# Fitting an antibody to a CsbD-like protein

An arginine projects from a helix of our target, a CsbD-like domain-containing protein from Alphaproteobacteria. The starting antibody Fv meets it with leucine, tyrosine and aspartate, pairing close packing with opposite charge.

Target sequence: MSKEPGWDAKAIGEIAARQYGNFNKMFEQHGWPERGQDMMRKVQTRVKEQYGSIAAFVEKHKAGQ

Starting antibody: VH: QVQLVQSGAEVKKPGASVKVSCKAFGYTFTDGLIHWVRQAPGQGLEWVGWILPSYGDTNYAQKFQGRVTMTRDTSISTAYMELSRLRSDDTAVYYCARLLFLQEALDIWGQGTMVTVSS VL: DIQMTQSPSSVSASVGDRVTIACRASESVHDSVNWYQQRPGKAPQLLIYAADELHSGVPSRFSGSGSGTDFTLTINSLQPEDFATYYCQQYNDYPLTFGGGTKLEIK

Structure prediction before any mutation:
């Protein structure tokens, strides 16, 4: 629930590195086709779509640690 | 004024270990990864691995698995790479480089640390 | 491991020339290719990321293109400071791998 600027990019980036390796692997494992440019925006869109919110995504991945 | 400053050159004998430091300035150290890349004299670039400073997680190229250890001290914004059981073909300049999560590229590189392994 | 094959290994050119450097991946890496410039005795510097995105502060005479397996770096109107070695690098899969480099020399 931290609201400092960039908290969501940092949280998503950390999860991507720790649990998937990078965004390409994260997208591969989720069946998301996007690649290339502006991956942070694309991942936020997909996370909101599949998990409801970035906070929900982060919470779910904290539980799996 | 964003920069990565590395420790000085090292000369080692085969079988020894070396530990190179990489101190970050001008940005929040936990906002991305620190990668390590080496370059043998007259040769190209070779990825060694990365560390995630916030959690300490690492990812090593398989070639270095078992010989490399990457650590960090977030209180002084410094990453470290230790390479053990050195051999002559480990002679190289070792670079640290940052990857910010927003950018997905190695946008700032340290000046490099020459490690020479000779008998 | 994904192999990145760079060609040519070296090229001689004159100030003002247009130079194209090629990079081919052994399997598709989508748009996940960066380009770096390394001047003699210096650390590499980022030029292009995500195949065709110009890094902040890089002159517009540099451009990148390609997707999948075939990528190019183009320098339009070569300047004296552009004489360096250029590397492509894929970040689609680990281990991260670099091309063998292209040394650009003044004619």
């Amino acid at each position: 629930m931290s609201k400092e600027p960039g908290w969501d990019a940092k949280a998503i980036g950390e999860i991507a590195a720790r649990q998937y390796g990078n965004f390409n692997k994260m997208f591969e494992q989720h069946g998301w086709p996007e690649r290339g440019q502006d991956m942070m925006r694309k991942v936020q869109t997909r996370v909101k779509e599949q998990y409801g919110s970035i906070a929900a995504f982060v919470e779910k991945h904290k539980a799996g640690q | 004024q964003v920069q990565l400053v590395q420790s000085g050159a090292e000369v080692k004998k085969p079988g020894a270990s070396v530990k190179v430091s990489c101190k970050a300035f001008g940005y929040t150290f936990t906002d991305g990864l620190i990668h390590w890349v080496r370059q043998a004299p007259g040769q190209g670039l070779e990825w060694v691995g990365w560390i995630l400073p916030s959690y300490g997680d690492t990812n090593y190229a398989q070639k270095f698995q078992g010989r490399v250890t990457m650590t960090r001290d977030t209180s002084i914004s410094t990453a470290y790479m230790e390479l053990s059981r050195l051999r002559s073909d480990d002679t190289a300049v070792y670079y640290c480089a940052r990857l910010l999560f927003l950018q997905e590229a190695l946008d700032i590189w340290g000046q490099g640390t020459m490690v020479t392994v000779s008998s | 491991d994904i192999q990145m094959t760079q060609s040519p290994s070296s090229v001689s050119a004159s100030v003002g020339d247009r130079v194209t450097i090629a990079c081919r991946a052994s399997e598709s890496v989508h748009d996940s290719v960066n380009w770096y410039q390394q001047r003699p005795g210096k650390a590499p510097q980022l030029l292009i990321y995500a195949a065709d995105e110009l890094h902040s502060g890089v002159p517009s005479r540099f451009s990148g293109s390609g997707s999948g397996t075939d990528f190019t770096l183009t320098i339009n109107s070569l300047q004296p400071e552009d004489f360096a070695t250029y590397y492509c690098q894929q970040y689609n899969d680990y281990p991260l791998t670099f091309g063998g480099g292209t040394k650009l020399e003044i004619k």

That arginine is the target's Arg18. Numbering runs sequentially along each chain, without a standard antibody scheme. All structures and binding effects here come from computation, not measurement.

## The heavy-chain loops

What happens when heavy-chain tyrosine 55 changes to asparagine?

Prediction: The mutant scores far below the starting design. Tyrosine lies against the target's Glu14 and Arg18, and asparagine may be too short to replace it, though the mutant has no reliable bound structure to confirm this.

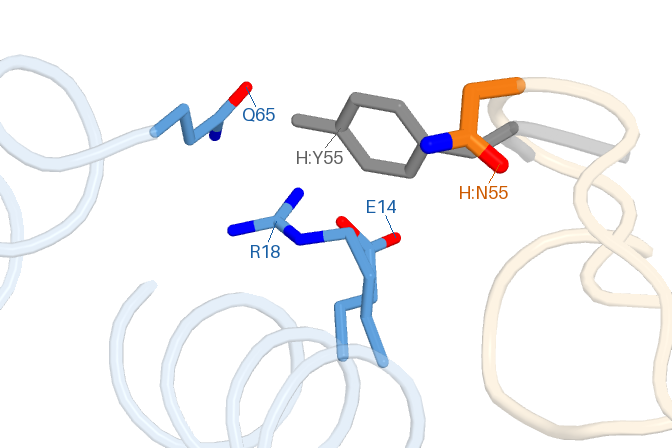
Heavy-chain tyrosine 55 to asparagine, with the old side chain gray, the new one orange, and target Glu14, Arg18 and Gln65 blue. Only one of the repeated predictions is pictured each time, with dashes for its possible hydrogen bonds; only those that persist from model to model count as bonds in the text.

How about heavy-chain glutamine 103 to isoleucine?

Prediction: The modelled interface improves, making this the running best. Neither side chain touches the target consistently, but light-chain Ala50 gains a backbone hydrogen bond to target Gln37, suggesting an indirect effect.

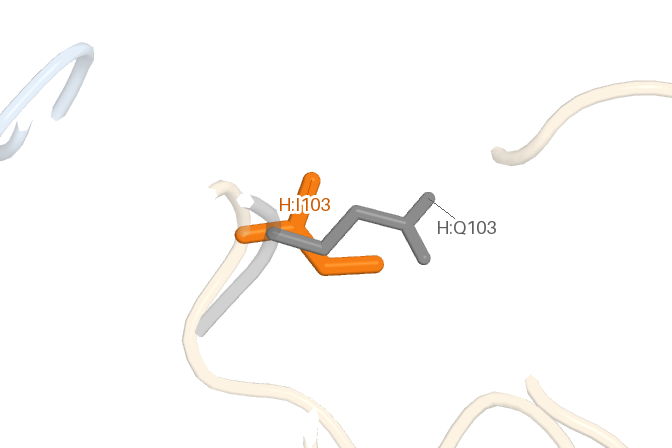
Heavy-chain glutamine 103 to isoleucine, with no target residue close enough to draw.

## The light chain and the target's loops

What does light-chain histidine 30 to phenylalanine do?

Prediction: Expected affinity is about the same, and histidine stays. Either ring rests against target Arg35, so histidine's polar atoms seem dispensable for this contact.

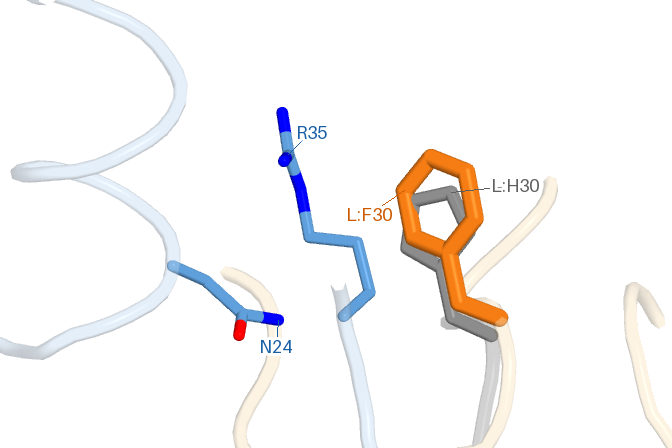
Light-chain histidine 30 to phenylalanine, beside target Asn24 and Arg35.

What if heavy-chain aspartate 57 to glycine and phenylalanine 101 to proline accompany light-chain serine 32 to isoleucine and aspartate 52 to phenylalanine?

Prediction: The modelled interaction gets much weaker. On the target, the original residues supply a salt bridge to Arg18, packing against Gly13 and Glu14, and hydrogen bonds to Asn24 and Gln37. The replacement side chains cannot form those polar links, but the mutant's placement is uncertain and no single mutation can be blamed.

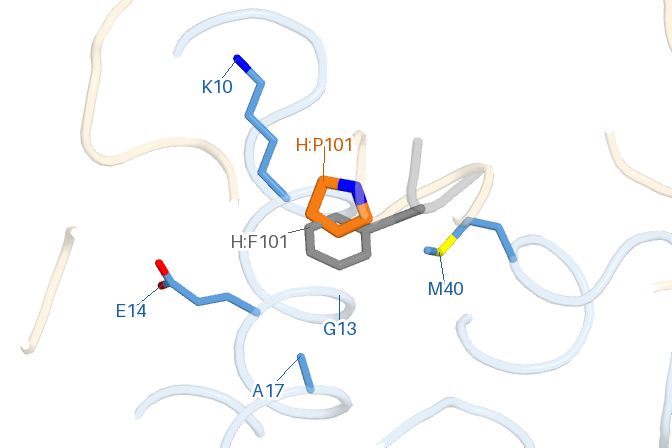
Heavy-chain phenylalanine 101 to proline, near target Lys10, Gly13 and Glu14.

Does light-chain aspartate 31 to glutamate matter?

Prediction: This mutation is expected to enhance affinity, and it joins the running best. Aspartate touches target Gly36, while glutamate also reaches Gln37, probably because it carries the same charge on a longer side chain.

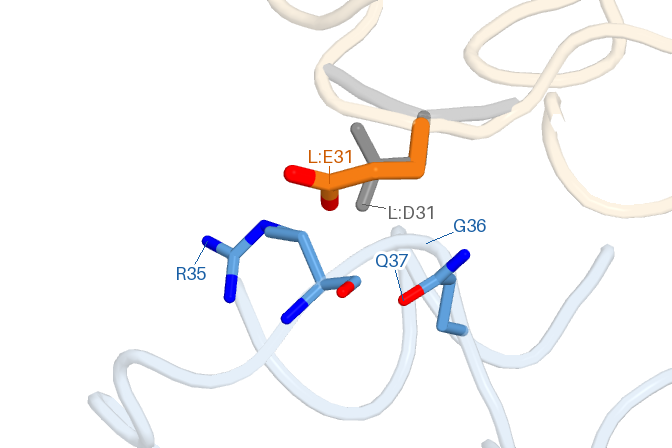
Light-chain aspartate 31 to glutamate, beside target Arg35, Gly36 and Gln37.

And light-chain leucine 96 to valine?

Prediction: The mutant scores roughly level with the running best, so leucine remains. Neither residue has a lasting target contact, which may be why the smaller side chain is tolerated.

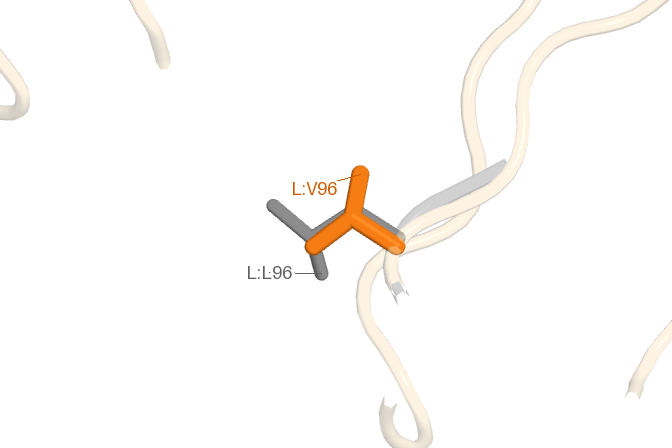
Light-chain leucine 96 to valine, with no target residue within drawing range.

## Across both chains

What comes of heavy-chain leucine 52 to phenylalanine, serine 54 to arginine and glutamate 104 to isoleucine, plus light-chain aspartate 93 to glycine?

Prediction: Computed affinity decreases sharply. In the running best, heavy-chain Leu52 lies against target Glu14 and Arg18, the serine hydrogen-bonds to Glu14, and heavy-chain Glu104 meets target Phe23. The light-chain aspartate forms a salt bridge with target Lys25. With no dependable model of the new complex, the cause stays unresolved.

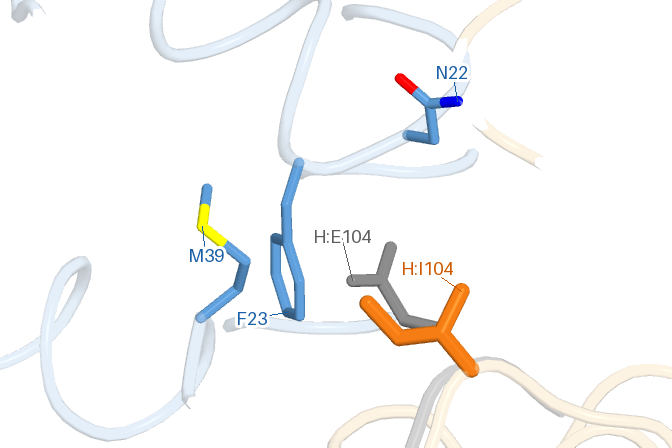
Heavy-chain glutamate 104 to isoleucine, overlaid on the earlier design's pose near target Asn22, Phe23 and Met39.

How do heavy-chain tryptophan 50 to threonine and aspartate 57 to glutamate fare alongside light-chain histidine 30 to aspartate and aspartate 93 to glutamine?

Prediction: The mutant scores far below the running best. It gives up the rings covering target Ala17 and Arg35 and alters the acidic partners of target Arg18 and Lys25. Any of these could matter, and the new contacts cannot be placed reliably.

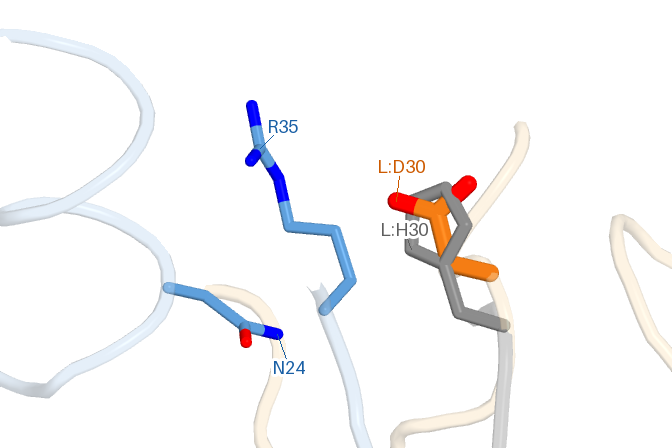
Light-chain histidine 30 to aspartate, near target Asn24 and Arg35.

What about heavy-chain leucine 100 to asparagine and phenylalanine 101 to tyrosine, with light-chain aspartate 52 to leucine and glutamate 53 to aspartate?

Prediction: The modelled interaction gets stronger, and all four mutations carry forward. Heavy-chain Tyr101 keeps a ring against target Gly13 and Glu14, while heavy-chain Asn100 grazes target Lys3, where leucine had no stable contact. Light-chain Leu52 and Asp53 both pack against target Gln37, replacing a hydrogen bond and a glancing touch, respectively.

Elsewhere, heavy-chain Leu33 now meets target Ala17, and light-chain Asn92 gains a backbone hydrogen bond to target Asn22. Light-chain Glu31, Tyr91 and Tyr94 lose their respective contacts with target Gln37, Gly36 and Asn22. Credit for this rearrangement belongs to the set.

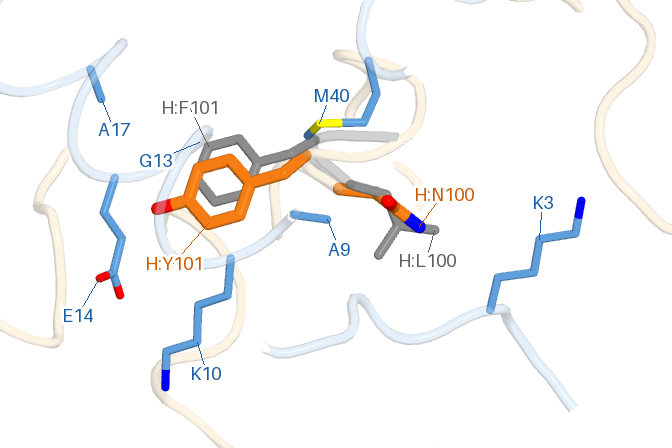
Heavy-chain phenylalanine 101 to tyrosine and leucine 100 to asparagine, near target Lys3, Gly13 and Glu14.

## Along the target's helical face

What follows from heavy-chain tyrosine 101 to asparagine?

Prediction: The modelled interface deteriorates badly. Asparagine hydrogen-bonds to the backbone of target Ala9 and touches Met40, but leaves Gly13 and Glu14. Light-chain Leu52 also loses target Gln37. Glycine exposes the helix backbone, and a broad ring probably covers that surface better than a small amide.

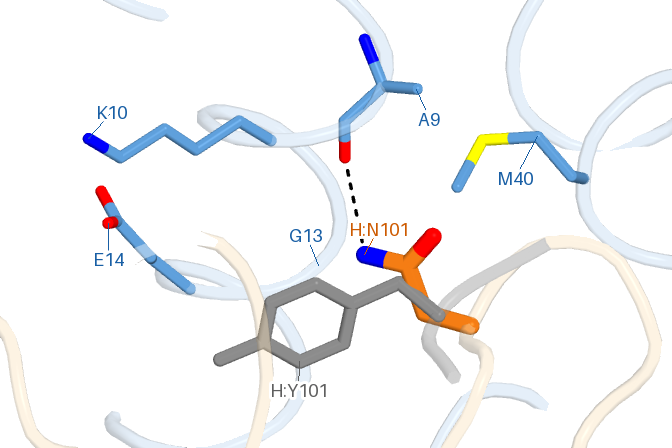
Heavy-chain tyrosine 101 to asparagine, with target Ala9, Gly13, Glu14 and Met40.

How does heavy-chain leucine 33 to lysine compare?

Prediction: It is expected to reduce affinity greatly. Both residues contact target Ala17, so the contacts alone do not explain the drop. Partly burying a charge beside nonpolar alanine is one possible cost.

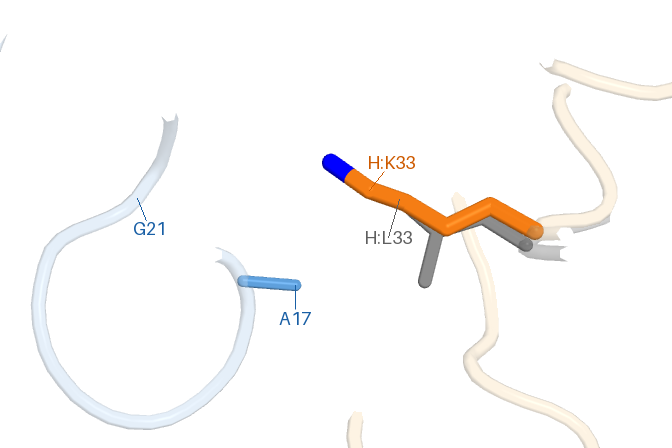
Heavy-chain leucine 33 to lysine, beside target Ala17 and Gly21.

What is the effect of heavy-chain tyrosine 101 to isoleucine?

Prediction: Modelled affinity decreases steeply. Isoleucine keeps target Gly13 but misses Glu14. At target Asn22, light-chain Tyr94 regains its packing while light-chain Asn92 loses its backbone hydrogen bond. Hydrophobicity alone apparently cannot substitute for the ring's shape.

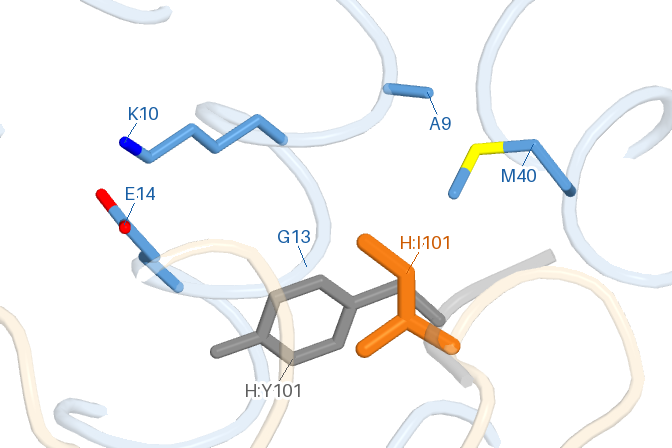
Heavy-chain tyrosine 101 to isoleucine, near target Gly13, Glu14 and Met40.

Where does heavy-chain glutamate 104 to serine land?

Prediction: It scores below the running best. Glutamate rests against target Phe23, which serine only brushes. Length is the likely difference, since even a charged side chain has carbons to pack against a ring.

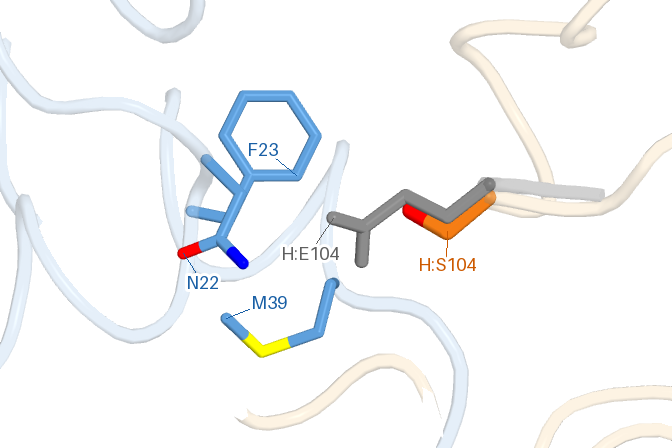
Heavy-chain glutamate 104 to serine, with target Asn22, Phe23 and Met39.

What happens with heavy-chain tyrosine 55 to arginine?

Prediction: Expected affinity hardly moves, and tyrosine is retained. The new arginine still packs against target Arg18 despite their like charges, although heavy-chain Asp57 loses its salt bridge there and light-chain Tyr94 loses its hydrogen bond to the target's Gly21 backbone. Taken with the asparagine mutant, this suggests that reach and a flat packing surface matter here.

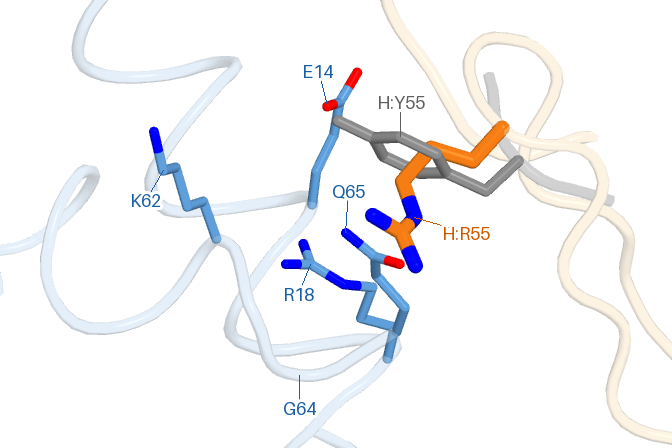
Heavy-chain tyrosine 55 to arginine, near target Glu14 and Arg18.

## From the helix to the target's N-terminal loop

How does a mutant combining heavy-chain tryptophan 50 to phenylalanine, leucine 52 to glutamine, tyrosine 55 to glutamine and leucine 102 to tyrosine perform?

Prediction: The modelled interaction becomes far weaker. The first three original residues cover target Glu14, Ala17 and Arg18, while heavy-chain Leu102 nestles among target Lys3, Pro5 and Met40. Disrupted packing is plausible, but no trustworthy bound arrangement emerges to show where.

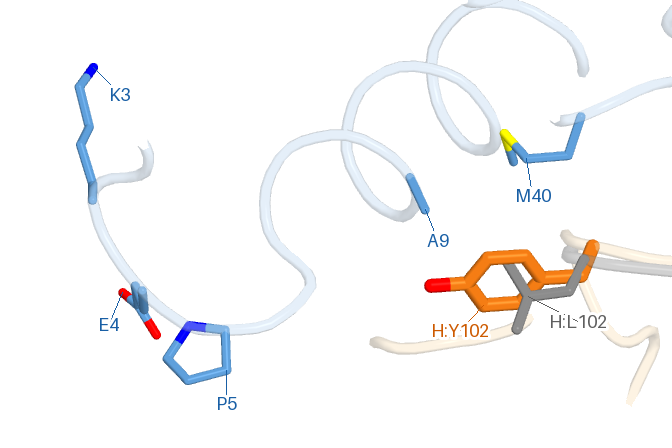
Heavy-chain leucine 102 to tyrosine, near target Lys3, Pro5 and Met40.

What results from heavy-chain aspartate 31 to methionine, tryptophan 50 to methionine and tyrosine 101 to valine, together with light-chain leucine 52 to arginine?

Prediction: The mutant scores far below the running best. Heavy-chain Asp31 touches target Pro5, sits near like-charged Glu4 and forms a salt bridge with Lys10, whereas methionine simply packs against Lys10. Heavy-chain Met50 loses target Ala17, and heavy-chain Val101 keeps target Gly13 but trades Glu14 for Pro5 and Met40. Light-chain Arg52 adds a hydrogen bond to the packing at target Gln37.

Heavy-chain Thr28 also gains hydrogen bonding to target Glu4, while heavy-chain Thr30 and Leu33 lose target Lys10 and Ala17, respectively. The gains apparently fail to cover the losses, though the mutations' effects cannot be separated.

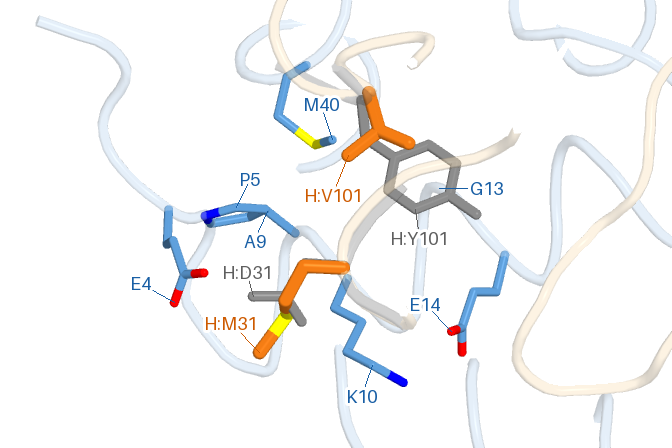
Heavy-chain tyrosine 101 to valine and aspartate 31 to methionine, near target Pro5, Lys10, Gly13 and Met40.

## The whole interface

The best design overall carries heavy-chain Asn100, Tyr101 and Ile103 with light-chain Glu31, Leu52 and Asp53. It scores far above the start, and its interface is confidently predicted.

Final antibody: VH: QVQLVQSGAEVKKPGASVKVSCKAFGYTFTDGLIHWVRQAPGQGLEWVGWILPSYGDTNYAQKFQGRVTMTRDTSISTAYMELSRLRSDDTAVYYCARLNYLIEALDIWGQGTMVTVSS VL: DIQMTQSPSSVSASVGDRVTIACRASESVHESVNWYQQRPGKAPQLLIYAALDLHSGVPSRFSGSGSGTDFTLTINSLQPEDFATYYCQQYNDYPLTFGGGTKLEIK

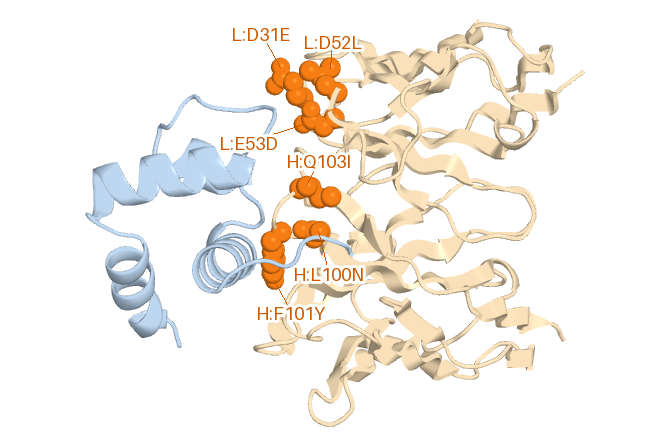
The final complex, with the target pale blue, the antibody pale orange, and side chains that differ from the start as orange spheres.

So what does this target want? On the heavy chain, the predictions favor an aromatic ring at 101 over target Gly13 and Glu14, a long, flat-ended side chain at 55 against target Arg18, nonpolar leucine at 33 beside target Ala17, and glutamate's reach at 104 toward target Phe23. Isoleucine at 103 appears to help indirectly.

On the light chain, they favor glutamate at 31 near target Gly36 and accept either histidine or phenylalanine at 30. Light-chain Leu52 and Asp53 against target Gln37 have support only from combined mutations, as do heavy-chain Trp50 and the salt bridges to target Lys10 and Lys25.

The predictions argue against shortening heavy-chain 55 or 104, placing lysine at heavy-chain 33, or removing the ring at heavy-chain 101, even in exchange for a new hydrogen bond.